# Side-chain replacements in a minibinder against a Dehalococcoides CinA domain

A cysteine lies on a helix at this binding site, with a methionine one turn before it and charged and polar side chains nearby. The target is the CinA C-terminal domain-containing protein from Dehalococcoides, and the binder is a 65-residue minibinder. Every structure and binding outcome described here is a computational prediction, not a measurement.

Target sequence: MIDNLDYKLTALAGEIGQLLNKHKLSLGVTESATGGLVSHAITNIPGCSAYYLGSVTSYSNHIKQKLLGVSARILDTQGAVSMETACQMASGGRQLLGADICLSDTGIAGPDGETPSKPVGLFYLGLAAPKDVKAFERRFTGSREEIKYQAAIAVLEILKEYLKGISGG

Starting binder sequence: SLELFKQPQYHEAGRQVGQAAEEYGVDLEVYAERFKEFVDENPDAEPVDWFKELDVILDELLAEQ

Computed backbone of the complex, before any changes:
Amino acid sequence: MIDNLDYKLTALAGEIGQLLNKHKLSLGVTESATGGLVSHAITNIPGCSAYYLGSVTSYSNHIKQKLLGVSARILDTQGAVSMETACQMASGGRQLLGADICLSDTGIAGPDGETPSKPVGLFYLGLAAPKDVKAFERRFTGSREEIKYQAAIAVLEILKEYLKGISGG
Amino acid sequence: SLELFKQPQYHEAGRQVGQAAEEYGVDLEVYAERFKEFVDENPDAEPVDWFKELDVILDELLAEQ
């Protein structure tokens, strides 16, 4: 399972790199539960410095607020694992890093950390562009490591679909 | 002005306005109108600026209650 997920993540990172180069767009990343896995996959691709500016691993709410400007009110009322937080992480990261596009992820990799309303495997995955911001809810299953891989793949899939949308239309 | 939020780029901002109106009992149309005024006056504003302003406007509306 992990070997197949790692292969898929690497292949997807390569595809993303080709699309970013084609469109001459730069990329930033903000991570929480993925712990740097998205950034790791991107940096495995030779030549990624042409488009990849860097990442913030905002693991605590304090860092989400301090570095990414995530609203304290949103963290208090909706929590770190929320659509709102994912959008604000991506938007704040885009501004902080000076990227054309910034991704975000926040979620519960497990085995602990669930609440009555937020189960293990719940993730919000965000994307911010100059005049657009969106986030998507996903639910993953498996071990902590498998969930982290699935989240990393999913956020890169969101980016891939965004980049293909520029081409097609 | 709720029509602003029909534009795709403002969908998430609109969702947060709606959530706050429900949670805090602020007037949805007043909140939306003040956000539209901000957008109209700040054409270079980006999503990070939108979310900061939504927080500012909410604080103002709560203070007026």

The binder initially covers target Cys87 with Glu12, from its second helix, and Phe51, from its fourth. The loop before the fourth helix meets target Arg94 and Lys131, while that helix's later turns pass target Arg73. Replacements always refer to the binder. Each variant is made from, and compared with, the best design so far, called the parent.

## p.Glu22Lys/p.Val48Thr

If p.Glu22Lys/p.Val48Thr goes ahead, the parent is predicted to remain the better binder. Binder Glu22, in the second helix, has no stable target contact, whereas Val48, in the fourth, rests against target Ser91 and Gln95. The variant cannot be placed reliably on the target. Exchanging a methyl for a hydroxyl may weaken nonpolar packing at position 48, but the charge reversal could also contribute.

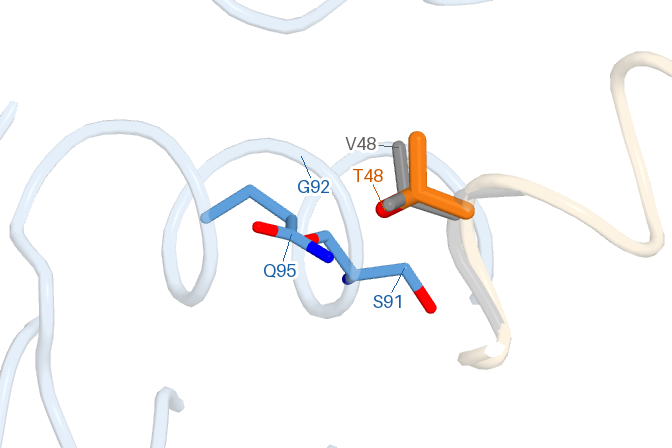
The p.Val48Thr replacement beside target Ser91, Gly92 and Gln95, with the old side chain gray, the new one orange and target residues blue. Only one of the repeated predictions is pictured each time, with dashes for its possible hydrogen bonds; some don't hold up in repeat predictions, and the text doesn't count them.

## p.Ala45Arg/p.Phe51Leu

With p.Ala45Arg/p.Phe51Leu, predicted binding deteriorates sharply, and no dependable binding mode emerges. In the parent, loop residue Ala45 makes a backbone hydrogen bond to target Lys131, and Phe51 spans target Cys87, Gln88, Ser91 and Val133. Leucine may cover too little of that surface, while arginine brings positive charge near a lysine. Either could explain the loss.

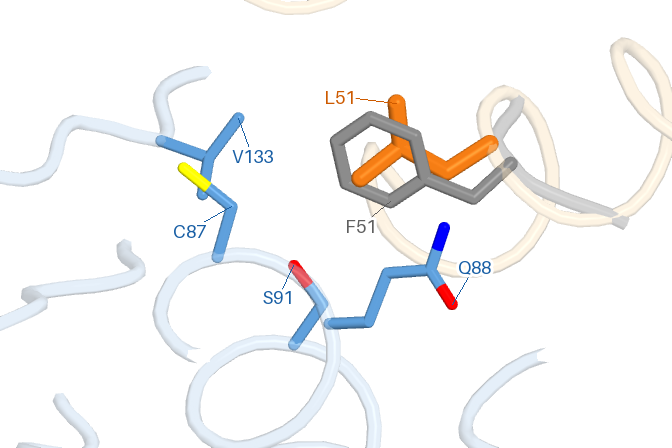
The p.Phe51Leu replacement, laid onto the parent's pose, with target Cys87, Gln88, Ser91 and Val133.

## p.Tyr10Phe/p.Val48Tyr

The pair p.Tyr10Phe/p.Val48Tyr can be regarded as an upgrade to predicted binding. Binder loop position 10 makes no consistent target contact with either ring. Tyr48 keeps the valine's contacts with target Ser91 and Gln95 and adds Gly92. A glycine leaves room on a helix surface that a flat ring can occupy, making position 48 the likelier source of the gain, although it is not isolated here. Both replacements enter the parent.

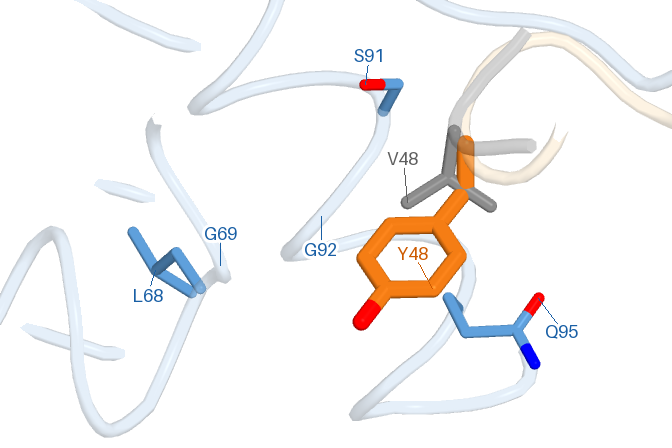
The p.Val48Tyr replacement with target Leu68, Gly69, Ser91, Gly92 and Gln95.

## p.Tyr48Gln

Bearing p.Tyr48Gln, the binder is expected to bind much less strongly. The ring that lies over target Ser91, Gly92 and Gln95 gives way to a flexible amide, and the complex becomes uncertain. This patch appears to favor nonpolar packing despite its polar residues, which also fits the earlier valine and threonine results.

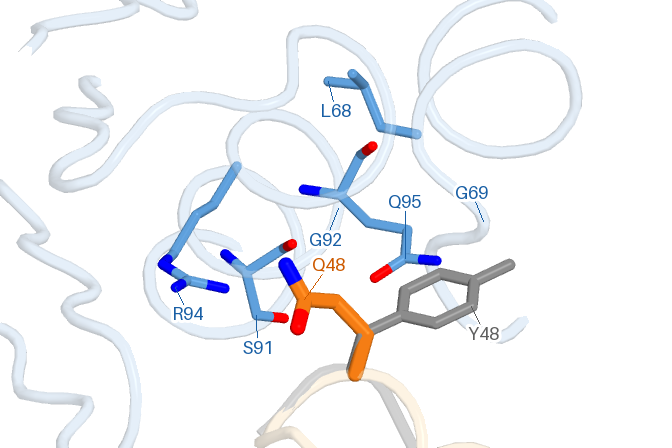
The p.Tyr48Gln replacement, laid onto the parent's pose, near target Ser91, Gly92, Arg94 and Gln95.

## p.Pro8Tyr

Swapped into the parent, p.Pro8Tyr severely impairs modelled binding. Binder Pro8, in a loop, only grazes target Asp132, so lost contact hardly explains why the variant finds no reliable placement. Proline may hold the loop in shape, or tyrosine may crowd the neighboring target strand.

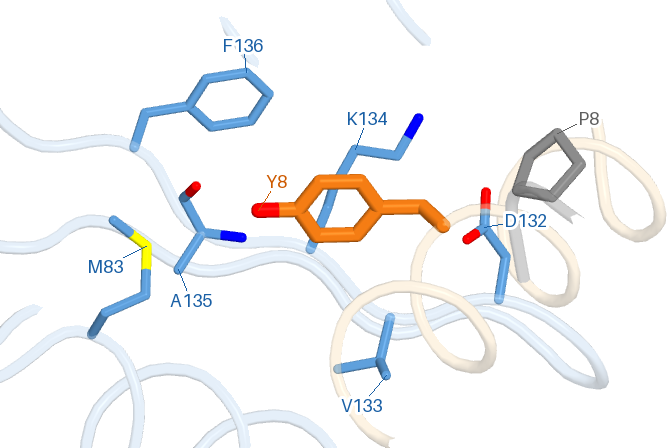
The p.Pro8Tyr replacement, laid onto the parent's pose, near target Met83 and Asp132 through Phe136.

## p.Pro47Gln

The predicted effect of p.Pro47Gln is to reduce binding greatly. Binder Pro47 begins the fourth helix and sits against target Val133, whereas the glutamine variant has no well-defined position on the target. Proline suits a helix start and offers a compact nonpolar surface, and glutamine probably sacrifices both advantages.

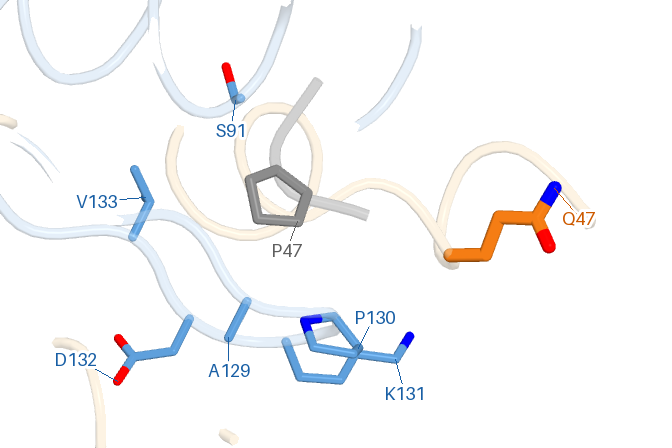
The p.Pro47Gln replacement, laid onto the parent's pose, near target Ser91, Lys131, Asp132 and Val133.

## p.Glu46Tyr/p.Asp59Lys

If p.Glu46Tyr/p.Asp59Lys is adopted, the parent is predicted to be the better binder by far. Binder Glu46, in the loop, forms a salt bridge with target Arg94, and Asp59, in the fourth helix, forms one with target Arg73. Both acids disappear, a lysine arrives near an arginine, and the docking becomes unreliable. Lost charge pairing is a plausible cause, but the two sites cannot be separated.

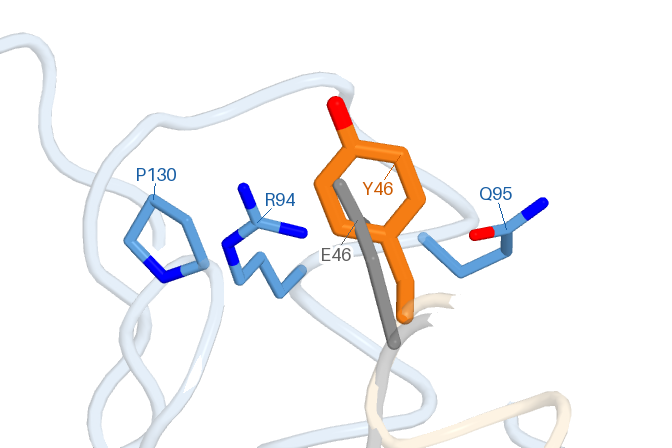
The p.Glu46Tyr replacement, laid onto the parent's pose, with target Arg94, Gln95 and Pro130.

## p.Glu46Asp/p.Leu62Glu

With p.Glu46Asp/p.Leu62Glu, computed binding improves over the parent. The shorter Asp46 retains the salt bridge to target Arg94, and aspartate is generally well suited to capping a helix start. Late in the fourth helix, Glu62 forms a salt bridge with target Arg73, which leucine only brushes, while binder Asp55 loses its own bridge to that arginine. Binder Arg15 and Pro47 also gain packing against target Glu84 and Lys131, respectively. Neither replacement can be credited alone, and both are carried forward.

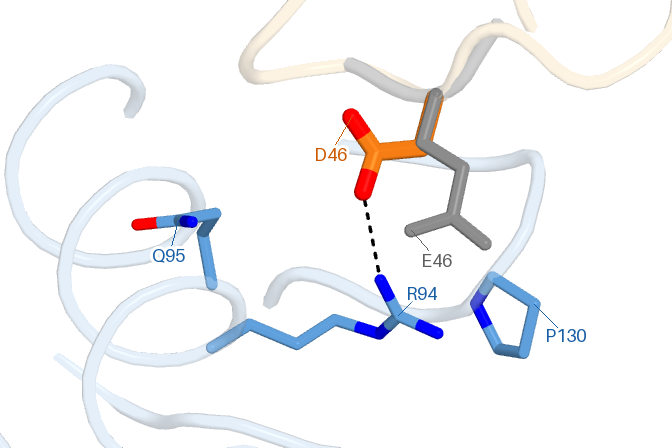
The p.Glu46Asp replacement with target Arg94, Gln95 and Pro130.

## p.Glu23Met/p.Glu62Asp

The pair p.Glu23Met/p.Glu62Asp amounts to a major downgrade in predicted binding. In the parent, Glu23 of the second helix lightly touches target Thr77, and Glu62 pairs with target Arg73. The variant yields no trustworthy arrangement. Aspartate has less reach and favors helices less than glutamate, and methionine adds exposed nonpolar surface, but these peripheral contacts do not readily explain so large a loss.

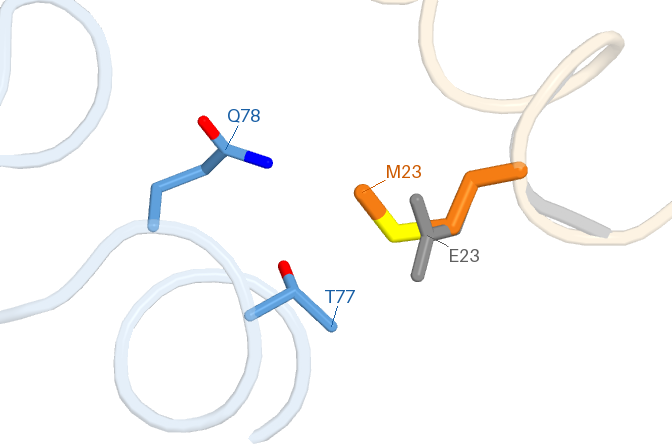
The p.Glu23Met replacement, laid onto the parent's pose, with target Thr77 and Gln78.

## p.Glu12Ile

Bearing p.Glu12Ile, the binder is predicted to bind much more strongly. In the parent, Glu12 lies against target Cys87, whereas Ile12 contacts Met83, Glu84 and Cys87. A branched hydrocarbon probably suits the sulfur-containing side chains better, and it removes a negative charge near target Glu84. Binder Gln16 gains contact with target Ile74, and Asp44 gains a backbone hydrogen bond to target Lys131, although binder Arg15 no longer packs against Glu84. This variant becomes the parent.

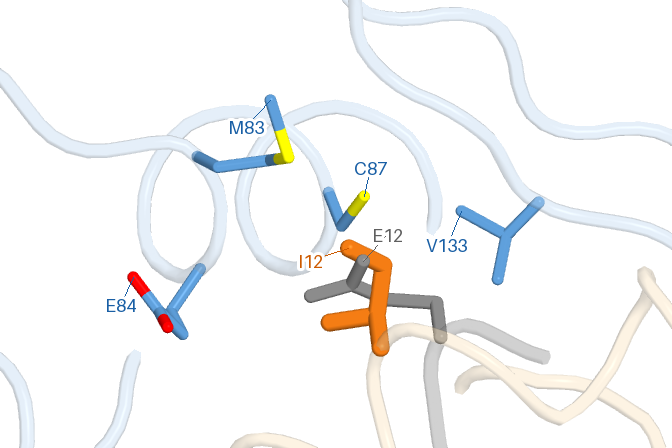
The p.Glu12Ile replacement with target Met83, Glu84, Cys87 and Val133.

## p.Ile12Phe/p.Phe51Tyr

Introduced into the parent, p.Ile12Phe/p.Phe51Tyr impairs modelled binding. Phe12 keeps target Met83 and Cys87 but trades Glu84 for Lys134 and Ala135. Tyr51 retains target Cys87, Gln88 and Val133 but loses Ser91. Binder Tyr24 gains contact with target Arg73, while the binder's Arg15, Gln19 and Asp44 lose interactions with target Glu84, Gln78 and Lys131, respectively. The added bulk may shift the binder, though the share of each replacement is unknown.

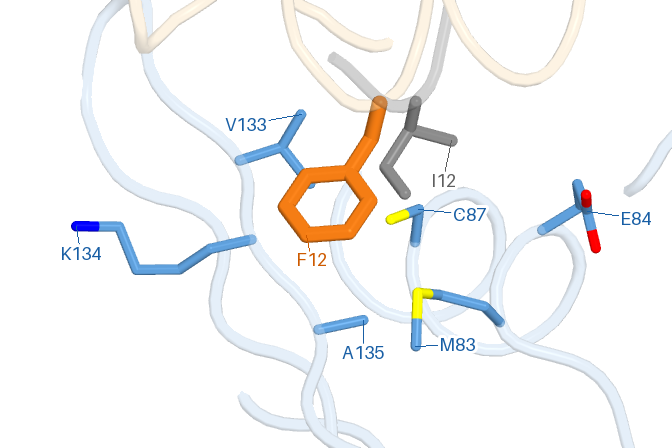
The p.Ile12Phe replacement with target Met83, Glu84, Cys87, Val133, Lys134 and Ala135.

## p.Glu62Met

What p.Glu62Met does to predicted binding is essentially nothing. Methionine gives up the salt bridge and makes only glancing contact with target Arg73. However, binder Asp55 recovers its bridge to that arginine and Tyr24 settles against it, which may compensate. The bridge from position 62 therefore appears dispensable. The parent keeps Glu62.

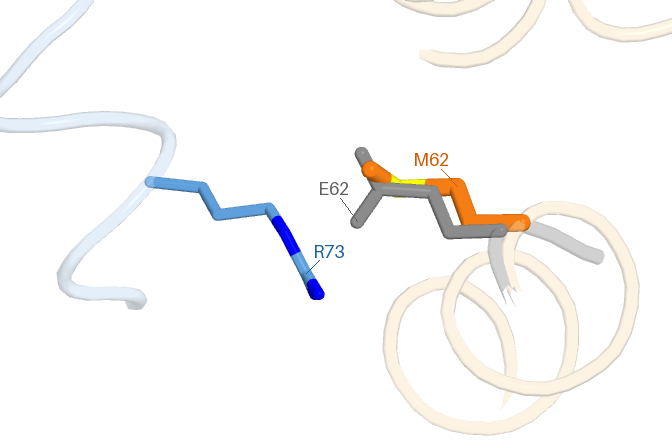
The p.Glu62Met replacement beside target Arg73.

## p.Pro47Arg

If p.Pro47Arg is made, the parent is expected to remain much the better binder. Binder Pro47 now nestles against target Lys131, Asp132 and Val133, but the arginine variant cannot be positioned with confidence, despite the nearby acid. As with glutamine, a long polar side chain seems a poor substitute for a small, rigid ring here.

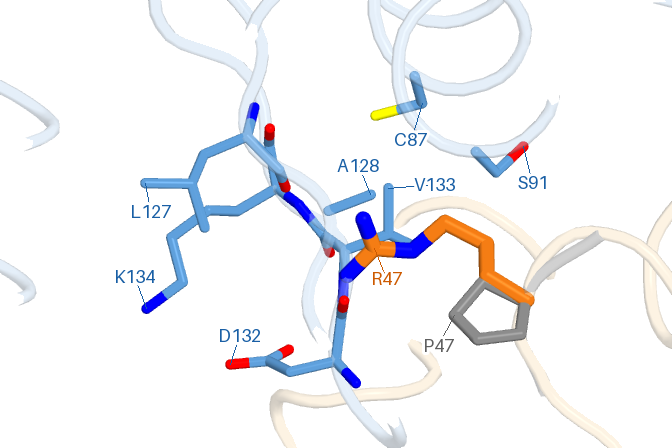
The p.Pro47Arg replacement, laid onto the parent's pose, near target Cys87, Ser91, Asp132 and Val133.

## p.Asp46Leu/p.Leu58Met

With p.Asp46Leu/p.Leu58Met, predicted binding falls steeply, and the binding mode is unresolved. Leucine cannot reproduce the salt bridge from binder Asp46 to target Arg94. In the fourth helix, methionine replaces a leucine that leans against target Arg73. Losing the acid is the more drastic chemical change and echoes the Tyr46 variant, but both results involve a second replacement.

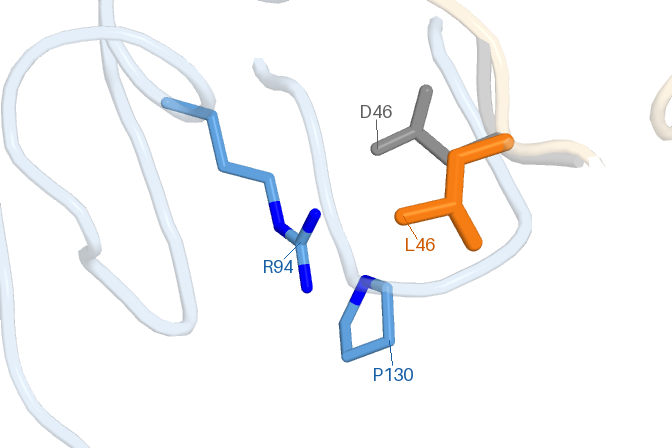
The p.Asp46Leu replacement with target Arg94 and Pro130.

## p.Ile12Tyr

The p.Ile12Tyr replacement counts as a downgrade to computed binding. Tyr12 keeps target Met83 and Cys87, leaves Glu84, reaches Val133, Lys134 and Ala135, and hydrogen-bonds to the Ala135 backbone. Binder Tyr24 gains contact with target Arg73, but the binder's Gln16, Gln19 and Asp44 lose interactions with target Glu84, Gln78 and Lys131, respectively. The resemblance to the Phe12 variant suggests that a ring here reaches the target strand at the expense of the surrounding fit.

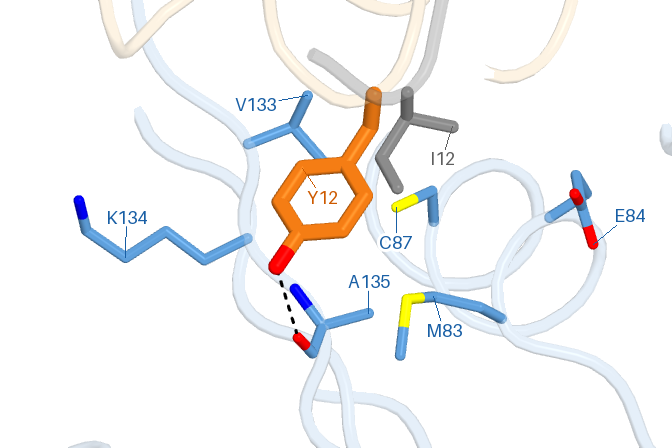
The p.Ile12Tyr replacement with target Met83, Glu84, Cys87, Val133, Lys134 and Ala135.

## p.Glu23Lys

Bearing p.Glu23Lys, the binder is predicted to bind with about the same strength. Both side chains rest against target Thr77, probably through their hydrocarbon portions, so the sign of the charge seems unimportant. The parent keeps Glu23.

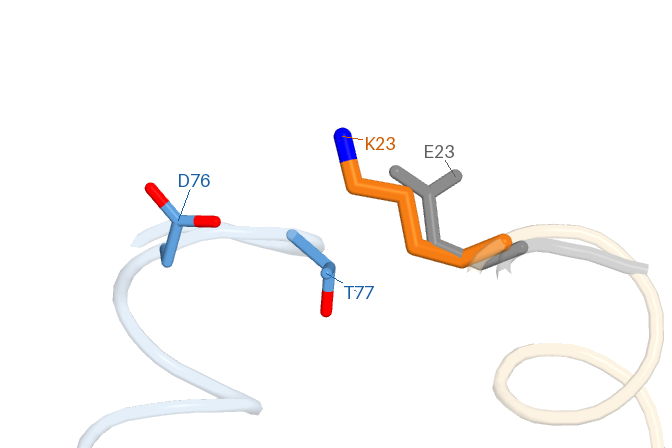
The p.Glu23Lys replacement with target Asp76 and Thr77.

## The resulting design

The best design overall carries p.Tyr10Phe/p.Glu12Ile/p.Glu46Asp/p.Val48Tyr/p.Leu62Glu. It is predicted to bind far better than the starting binder, and its interface is modelled with confidence.

Final binder sequence: SLELFKQPQFHIAGRQVGQAAEEYGVDLEVYAERFKEFVDENPDADPYDWFKELDVILDELEAEQ

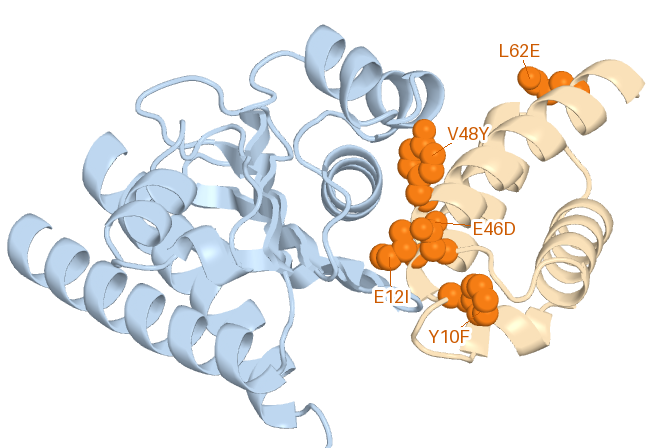
The whole final complex, with the target pale blue, the binder pale orange and side chains that differ from the start as orange spheres.

## What the target asks of a binder

The predictions favor nonpolar side chains of well-matched size around target Cys87. At binder position 12, isoleucine against target Met83, Glu84 and Cys87 fares better than an acid or an aromatic ring. Position 48 favors tyrosine over glutamine across target Ser91, Gly92 and Gln95, and position 47 favors proline beside target Val133. Phe51 spans the center of the site, and both variants that replace it fare worse, although neither changes it alone.

Around this core, the models favor an acid at binder position 46 for target Arg94 and acidic partners such as Asp59 for target Arg73, on evidence from paired replacements. The best design also retains backbone hydrogen bonds from binder residues 43 to 45 to target Lys131, and polar contacts from Arg15, Gln16 and Gln19 to the patch formed by target Gln78, Glu84 and Gln88. At the edges, binder position 23 tolerates lysine and position 62 tolerates methionine.

The predictions argue against long polar side chains at positions 47 and 48, tyrosine in place of Pro8, and removal of the acid facing target Arg94. They also discourage enlarging position 12 to reach more of the target, since the new contacts come with losses elsewhere in the interface.